The target was a WGR domain-containing protein from Cyanophyceae.

Target sequence: MGRIAYQFKLWKSAEWRRGERVYWCEVKQDLFGSWVVLRHWRGVKSGKWGMKETVCESYADAETLFEVVAKRREKRNYVRVEG

Starting binder, a nanobody numbered sequentially along its chain: QVQLQESGGGLVQAGGSLRLSCAASGTTLGFPIEGWYRQAPGKQREWVAGIDTDGYLSYADFVKGRFTISRDNAKNTVFLQMNSLKPEDTAVYYCNRYRPGSRTEPDPWGKGTQVTVSS

Computed backbone of the complex, before any changes:
């Protein structure tokens, strides 16, 4: 297996908050170099949380999904606090 | 450098139980979110269960109380107790560790452990 060239400068993330809810989304590469979108959410006081990983066919597809996630968070009155 | 090794899979009839183990070796930096994932033929890998950095447990909706994730810190081992298994649980199961925001090479996936549930 050849060495994977990770394009770290293309990796990005953002964090949104609404009250006690925190939502996080990241575009990065997995062990095989595939572009993935990782979503992670949590209730700060409850400790309830979840995550979802979506493997994308390209960076462009991952960016598109990231933007869909971002628009949905904003539509649901989350405030972007990082990223 | 971390190495993950899954074990405990096998062939079981529907309604049966299996206990998966994930042994980690090597030095780890920080406290990642630890989790189990699975991949069935022709499907994307999906998250099954996790332990966050504060020790809170979480499960994918399809688990429906059938699986329990736990950790033995003394053995650096994470477990997945799977009960009431269904044929749709058939997959290769992997453990992995996720570090939100990290810009470093990901930890290697292990080879996984095959779980096959016959009807």
């Amino acid at each position: 297996m050849g060495r994977i060239a990770y394009q770290f400068k293309l990796w990005k993330s953002a964090e949104w908050r609404r009250g006690e809810r925190v939502y996080w989304c990241e575009v990065k590469q997995d062990l095989f170099g595939s572009w993935v979108v990782l979503r992670h959410w949590r209730g700060v006081k409850s400790g309830k949380w979840g995550m979802k990983e979506t493997v994308c066919e390209s960076y462009a597809d991952a960016e598109t999904l990231f933007e869909v996630v971002a628009k949905r968070r904003e539509k649901r009155n989350y405030v972007r606090v990082e990223g | 450098q971390v190495q993950l090794q899954e074990s405990g899979g096998g062939l079981v009839q529907a309604g049966g139980s299996l206990r998966l183990s994930c042994a980690a070796s090597g030095t780890t930096l920080g406290f990642p979110i630890e989790g189990w994932y699975r991949q069935a033929p022709g499907k994307q890998r999906e998250w099954v269960a996790g332990i966050d950095t504060d020790g809170y447990l979480s499960y994918a909706d399809f688990v429906k109380g059938r699986f329990t994730i736990s950790r033995d810190n003394a053995k650096n081992t994470v477990f997945l107790q799977m009960n009431s298994l269904k044929p749709e649980d058939t997959a290769v199961y992997y453990c992995n560790r996720y570090r939100p925001g990290s810009r470093t090479e990901p930890d290697p996936w292990g080879k996984g452990t095959q779980v096959t549930v016959s009807s």

All structures and outcomes described here were predicted by a model, and none was checked by experiment.

The first variant made two replacements in the binder's CDR3, P to L at position 100 and R to K at position 103, and was level with the starting design by the score. P100 had only grazed target E26, whereas leucine lay against target W24 and H40. R103 had hydrogen-bonded to the target backbone at F8 and W11; lysine, also long and positive, kept the W11 bond and rested against that residue. Binder Q44 and S102 lost hydrogen bonds, so gains and losses may have cancelled. Neither replacement was kept.

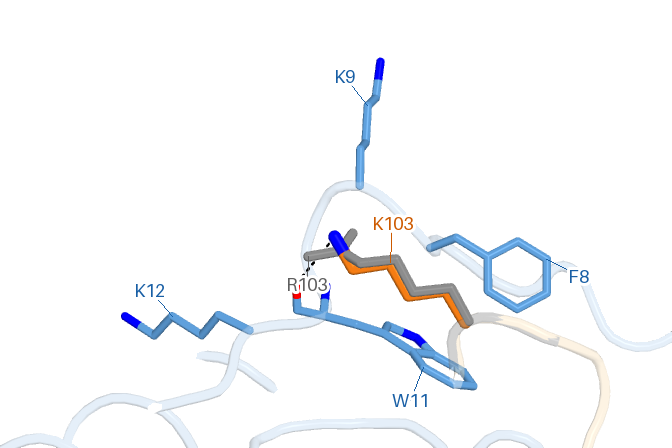
R to K at position 103 near target F8, W11 and K12, with the old side chain in gray, the new one in orange and target residues in blue. Throughout, dashed lines are the polar contacts of just the one model drawn; the text counts only contacts that most of the models share.

Replacing I with E at position 51 and S with R at position 58, both in CDR2, gave a variant far inferior to the starting design. The model could not place it with confidence. I51 had hardly reached target W49, but S58 had lain against that tryptophan and hydrogen-bonded to its backbone. A bulky arginine might not have fitted there, or glutamate might have unsettled a hydrophobic position in the binder.

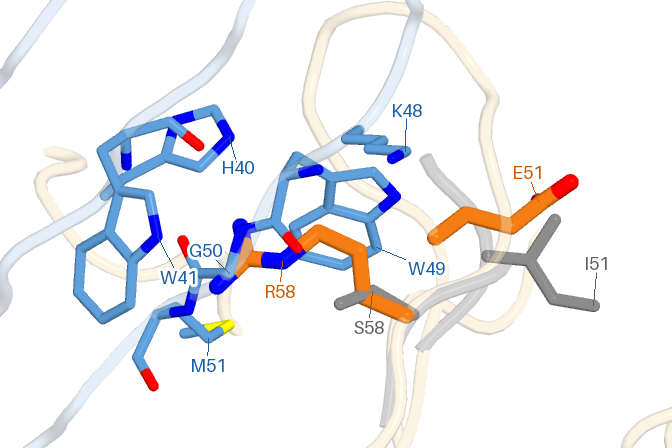
S to R at position 58 and I to E at position 51, overlaid on the earlier pose near target H40, W49, G50 and M51.

D to A at position 52, in CDR2, was inferior by the score and yielded no reliable complex. The aspartate had formed a salt bridge with target R42 and leaned on target W49. Alanine has no charge to offer an arginine, so the missing ion pair was the likely cause.

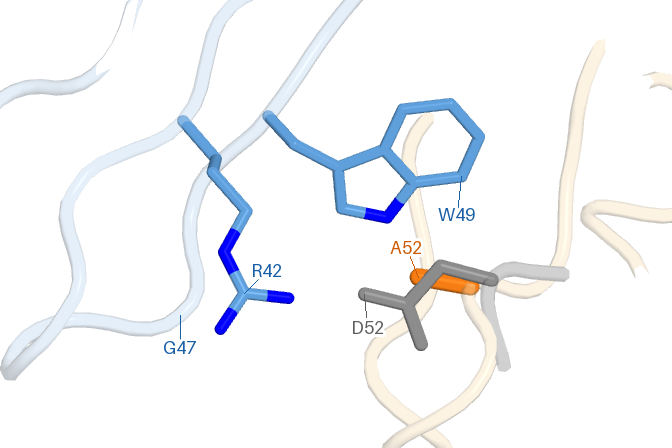
D to A at position 52, with target R42, G47 and W49.

The next variant combined Y to W at position 56, in CDR2, with P to Y at position 100, and the score was essentially unchanged. Tryptophan reproduced the old tyrosine's contact with target G47 and its backbone hydrogen bond to target W49. Y100 reached much further than proline, covering target S13, W24 and E26 and bonding to the backbone of A14. These added contacts brought no net benefit, and the starting design remained the running best.

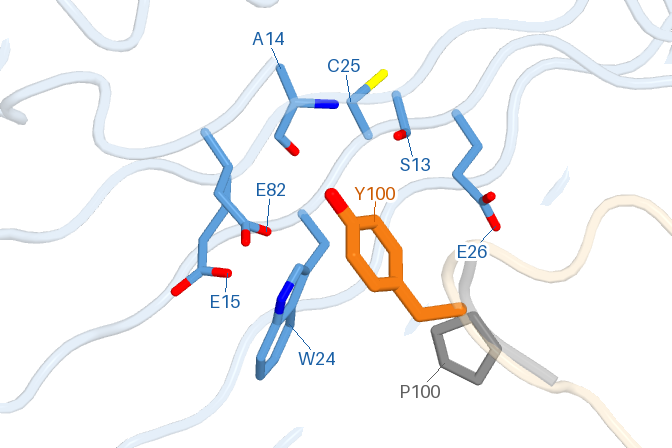
P to Y at position 100, with target S13, A14, W24 and E26.

With P to L at position 100 and G to M at position 101, the binder was superior by the score. L100 settled against target W24. G101 had offered only a backbone hydrogen bond to target E26; methionine preserved it and spread a flexible, nonpolar side chain over target S13, W24, E26 and E82. Binder I33, Y37 and P106 also gained contacts, outweighing, it seemed, lost polar interactions that included the bridge from binder D54 to target R42. Since leucine had appeared earlier without a gain, methionine was the likelier contributor, but it was never tried alone. Both entered the running best.

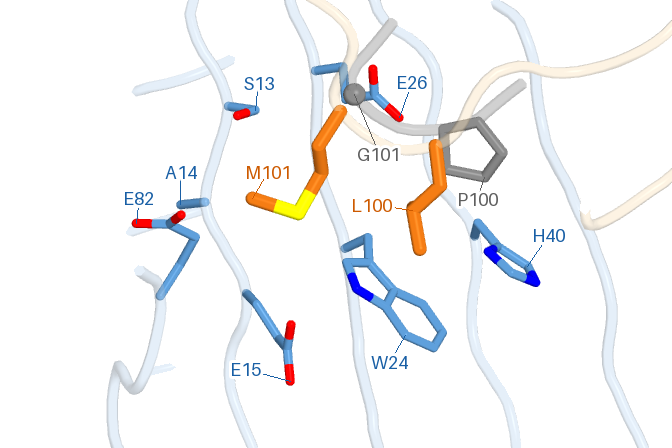
G to M at position 101 and P to L at position 100, with target S13, W24, E26 and E82.

S to G at position 102 and R to I at position 103, both in CDR3, produced a far inferior variant with no dependable placement. S102 had only brushed target W11 and E26, while R103 had hydrogen-bonded to the W11 backbone. Isoleucine's side chain cannot donate such a bond, and glycine may have loosened the loop.

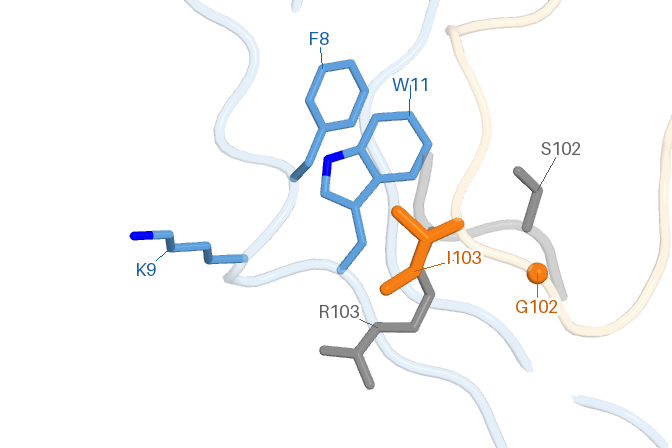
R to I at position 103 and S to G at position 102, with target F8, K9 and W11.

Another pair, S to E at position 58 and Y to M at position 98 in CDR3, fell far below the running best by the score. Its arrangement on the target was uncertain. Besides altering the serine beside target W49, it removed a tyrosine that had hydrogen-bonded to target E26 and lain across target L38 and M51. Methionine could supply nonpolar surface but neither the ring nor the hydroxyl. Either replacement could have been responsible.

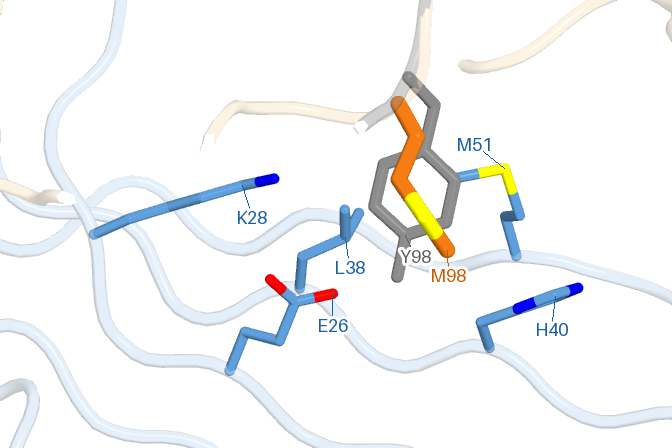
Y to M at position 98, overlaid on the earlier pose near target E26, L38 and M51.

On its own, R to D at position 103 was far inferior, and no trustworthy complex emerged. The arginine had bonded to the target backbone at W11. A short, negative side chain would be expected to lack the reach and to be repelled by backbone carbonyl oxygens.

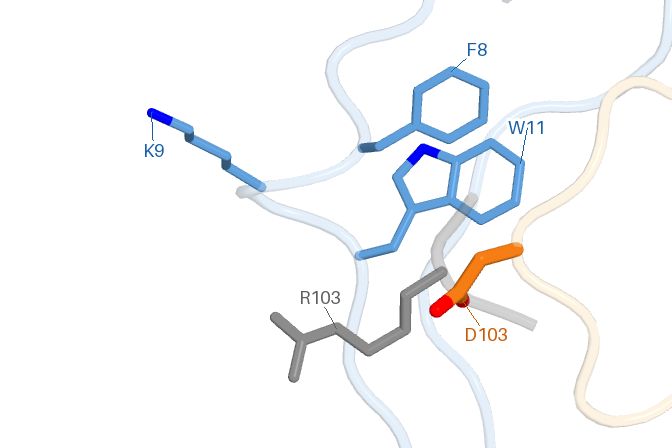
R to D at position 103, with target F8, K9 and W11.

D to E at position 52, together with S to M at position 102, was also far inferior by the score. The model settled on no clear binding mode. Glutamate retained the charge that had paired with target R42, but its extra length may have spoiled the geometry. Alternatively, methionine may have been too large for a loop position where serine had scarcely met the target.

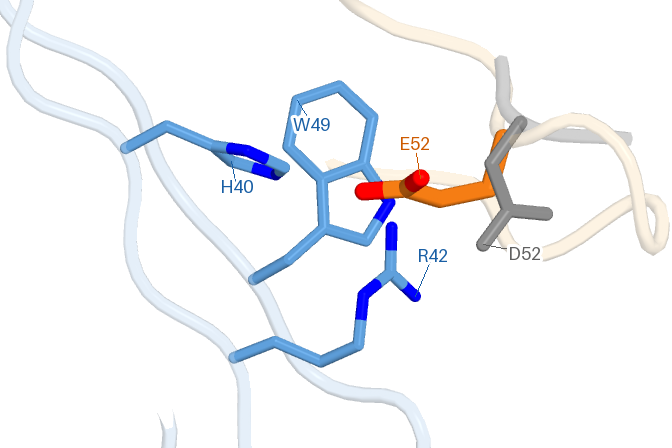
D to E at position 52, overlaid on the earlier pose near target H40, R42 and W49.

Two neighbouring CDR2 replacements, Y to I at position 56 and L to P at position 57, proved superior to the running best. Isoleucine kept the contact with target G47 and the backbone bond to target W49, and added nonpolar contact with W49 itself. Proline, like the leucine before it, only skimmed W49, although it may have stiffened the backbone beside that bond. Their contributions could not be separated, and both were carried forward.

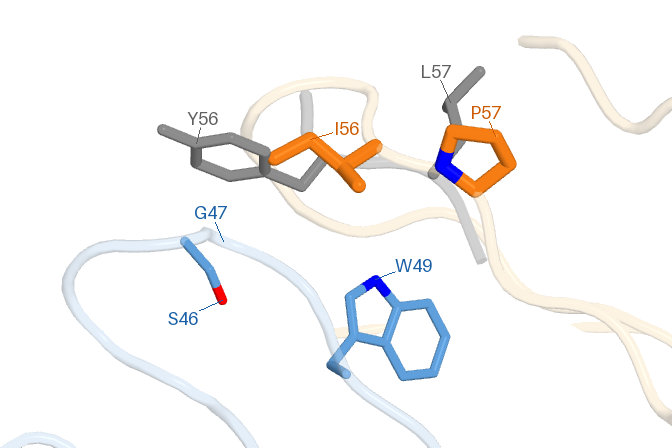
Y to I at position 56 and L to P at position 57, with target S46, G47 and W49.

When S to R at position 58 was made alone, the variant was far inferior by the score and could not be positioned reliably. Arginine was therefore damaging without any replacement at position 51. The serine's fit against target W49 and its bond to that residue's backbone probably required a small polar side chain.

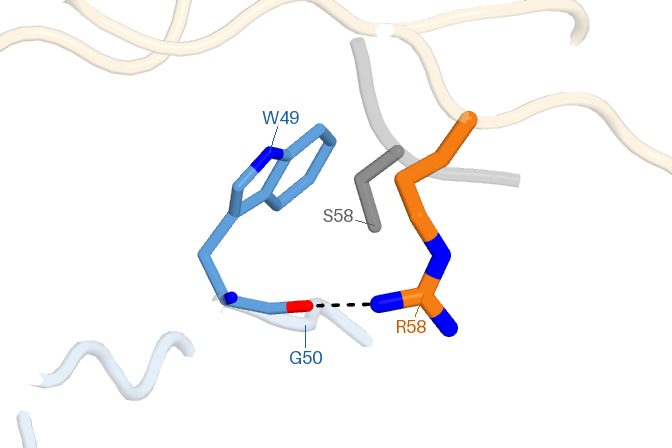
S to R at position 58, with target W49 and G50.

E to K at position 105, in CDR3, gave a superior variant that became the running best. The starting design's salt bridge from E105 to target R3 was already absent, and glutamate and lysine alike only grazed target F8 and W11. Direct contacts thus did not explain the gain. Binder R103, however, moved from target W11 to bond with both the backbone and side chain of target S13, while binder M101 lost side-chain contact with target E26. The charge reversal may have acted by repositioning the loop.

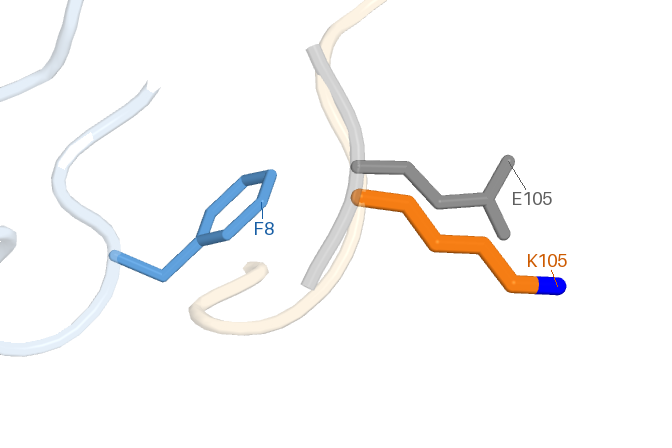
E to K at position 105, with target F8.

The score placed D to N at position 107, in CDR3, far below the running best, as a markedly inferior variant. Aspartate had formed a salt bridge with target K28, whereas asparagine made no lasting contact, and binder R103 also lost a bond to target S13. Because the two side chains are nearly the same size, the negative charge appeared to be what mattered.

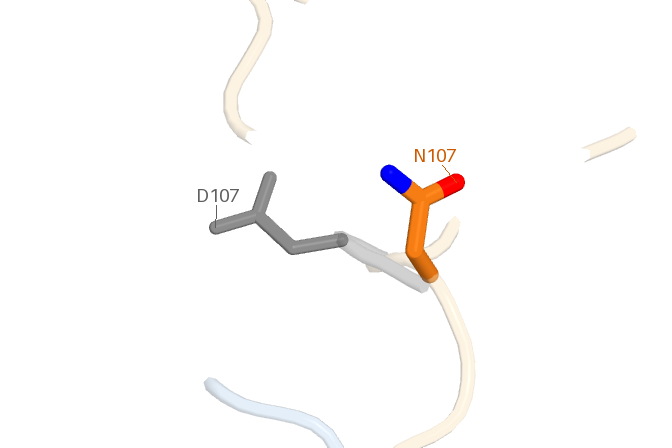
D to N at position 107, with the old binder overlaid on the new pose and no target residue near enough to be drawn.

A variant carrying L to F at position 29, in CDR1, and S to A at position 58 was far inferior. Neither residue at position 29 engaged the target consistently. Alanine still lay against target W49 but lost the hydrogen bond to its backbone, and several contacts shifted elsewhere. This suggested that serine's hydroxyl mattered as well as its size, although phenylalanine could have disturbed CDR1.

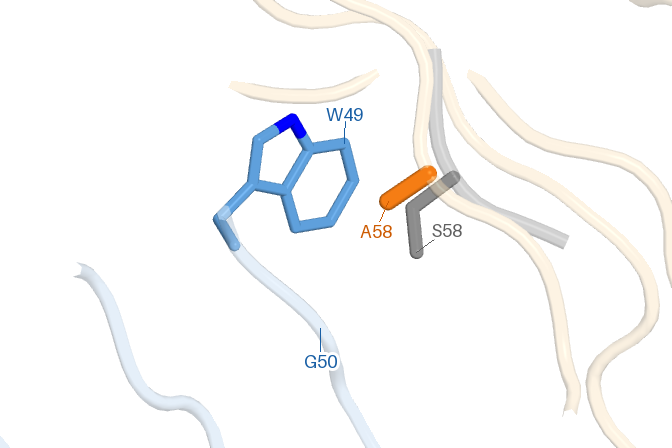
S to A at position 58, with target W49 and G50.

F to Y at position 31, in CDR1, combined with K to T at position 105, was inferior by the score. Binder position 31 made no persistent contact before or after, and threonine, like lysine, merely brushed target F8 and W11. Binder R45 lost contact with target L31. These small differences offered little explanation, though the result was compatible with a preference for lysine at position 105.

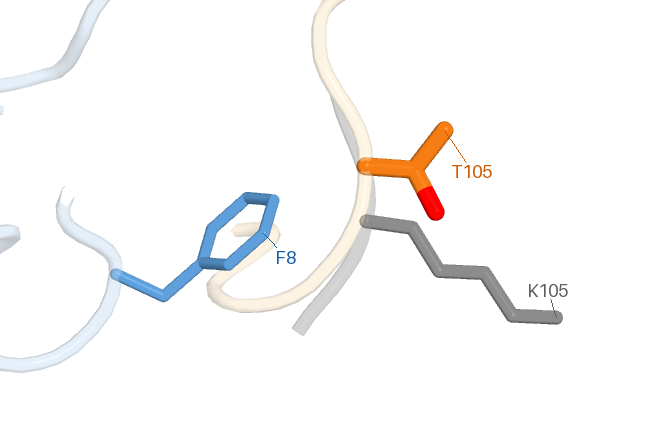
K to T at position 105, with target F8.

Within CDR3, R to A at position 99 and S to K at position 102 made the binder far inferior. R99 had lightly touched target E26 and K28, which alanine no longer reached, and K102 only grazed target W11. In the framework, binder R45 lost contact with target L31, and binder Y94 with both L31 and F32. One or both of the replaced residues may have supported the loop's shape and hence the seating of the whole binder.

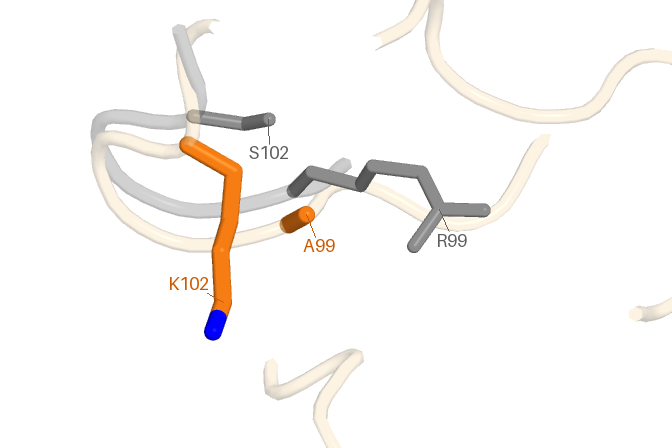
R to A at position 99 and S to K at position 102, with no target residue near enough to be drawn.

R to N at position 103 was far inferior by the score. The arginine's hydrogen bonds to target S13 disappeared, and asparagine made only glancing contact with target F8 and W11. New contacts from binder R99, L100 and K105 did not compensate. As only lysine had been tolerated here, length and positive charge seemed to count for more than polarity alone.

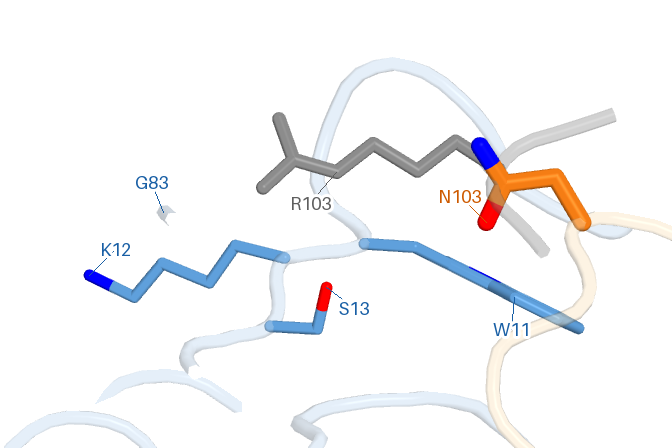
R to N at position 103, with target W11, K12 and S13.

Replacing T with V at position 104, in CDR3, left the variant far inferior to the running best. Both residues made only marginal contact near target F8, so the direct contacts did not account for the drop. Valine has threonine's shape without its hydroxyl, which may have helped organise the loop. Contacts were rearranged more widely, with binder I33, Y37 and R45 each losing one.

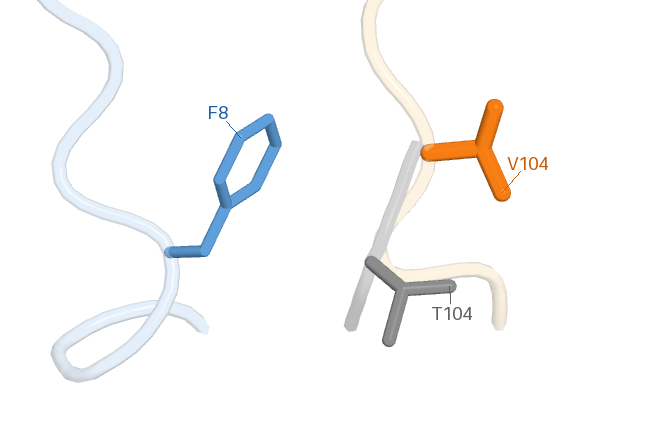
T to V at position 104, with target F8.

The best design overall carried five replacements: Y to I at position 56, L to P at position 57, P to L at position 100, G to M at position 101 and E to K at position 105. It was far superior to the starting design by the score, and its interface was predicted with confidence.

Final sequence: QVQLQESGGGLVQAGGSLRLSCAASGTTLGFPIEGWYRQAPGKQREWVAGIDTDGIPSYADFVKGRFTISRDNAKNTVFLQMNSLKPEDTAVYYCNRYRLMSRTKPDPWGKGTQVTVSS

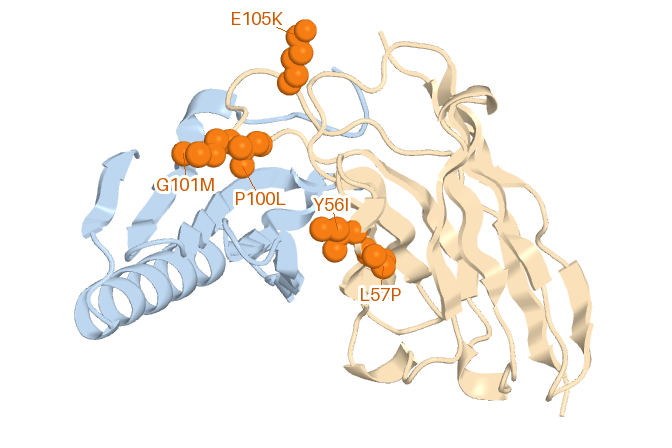
The final complex, with the target in pale blue, the binder in pale orange and the side chains that differ from the start as orange spheres.

The predictions favored a binder that held the target's strands with both CDR2 and CDR3. Around target W49, they favored the small hydroxyl side chain of binder S58, the aspartate at position 52 for target R42, and the I56 and P57 pair. Over target S13, W24 and E26, they favored the nonpolar pair L100 and M101, with the ring and hydroxyl of Y98 alongside. CDR3 also called for a long, positive side chain at position 103, a negative one at position 107 for target K28 and, less explicably, lysine at position 105. Binder I33, R45, W47, Y94, P106 and W109 added further contacts, including salt bridges from R45 to target D30 and E53, but were never varied.

The predictions argued against removing the charge at positions 52 or 107, placing a large residue at position 58, or shortening the side chain at position 103. They also favored keeping T104 and, on the weaker evidence of paired replacements, R99 and S102, even though all three made little contact with the target.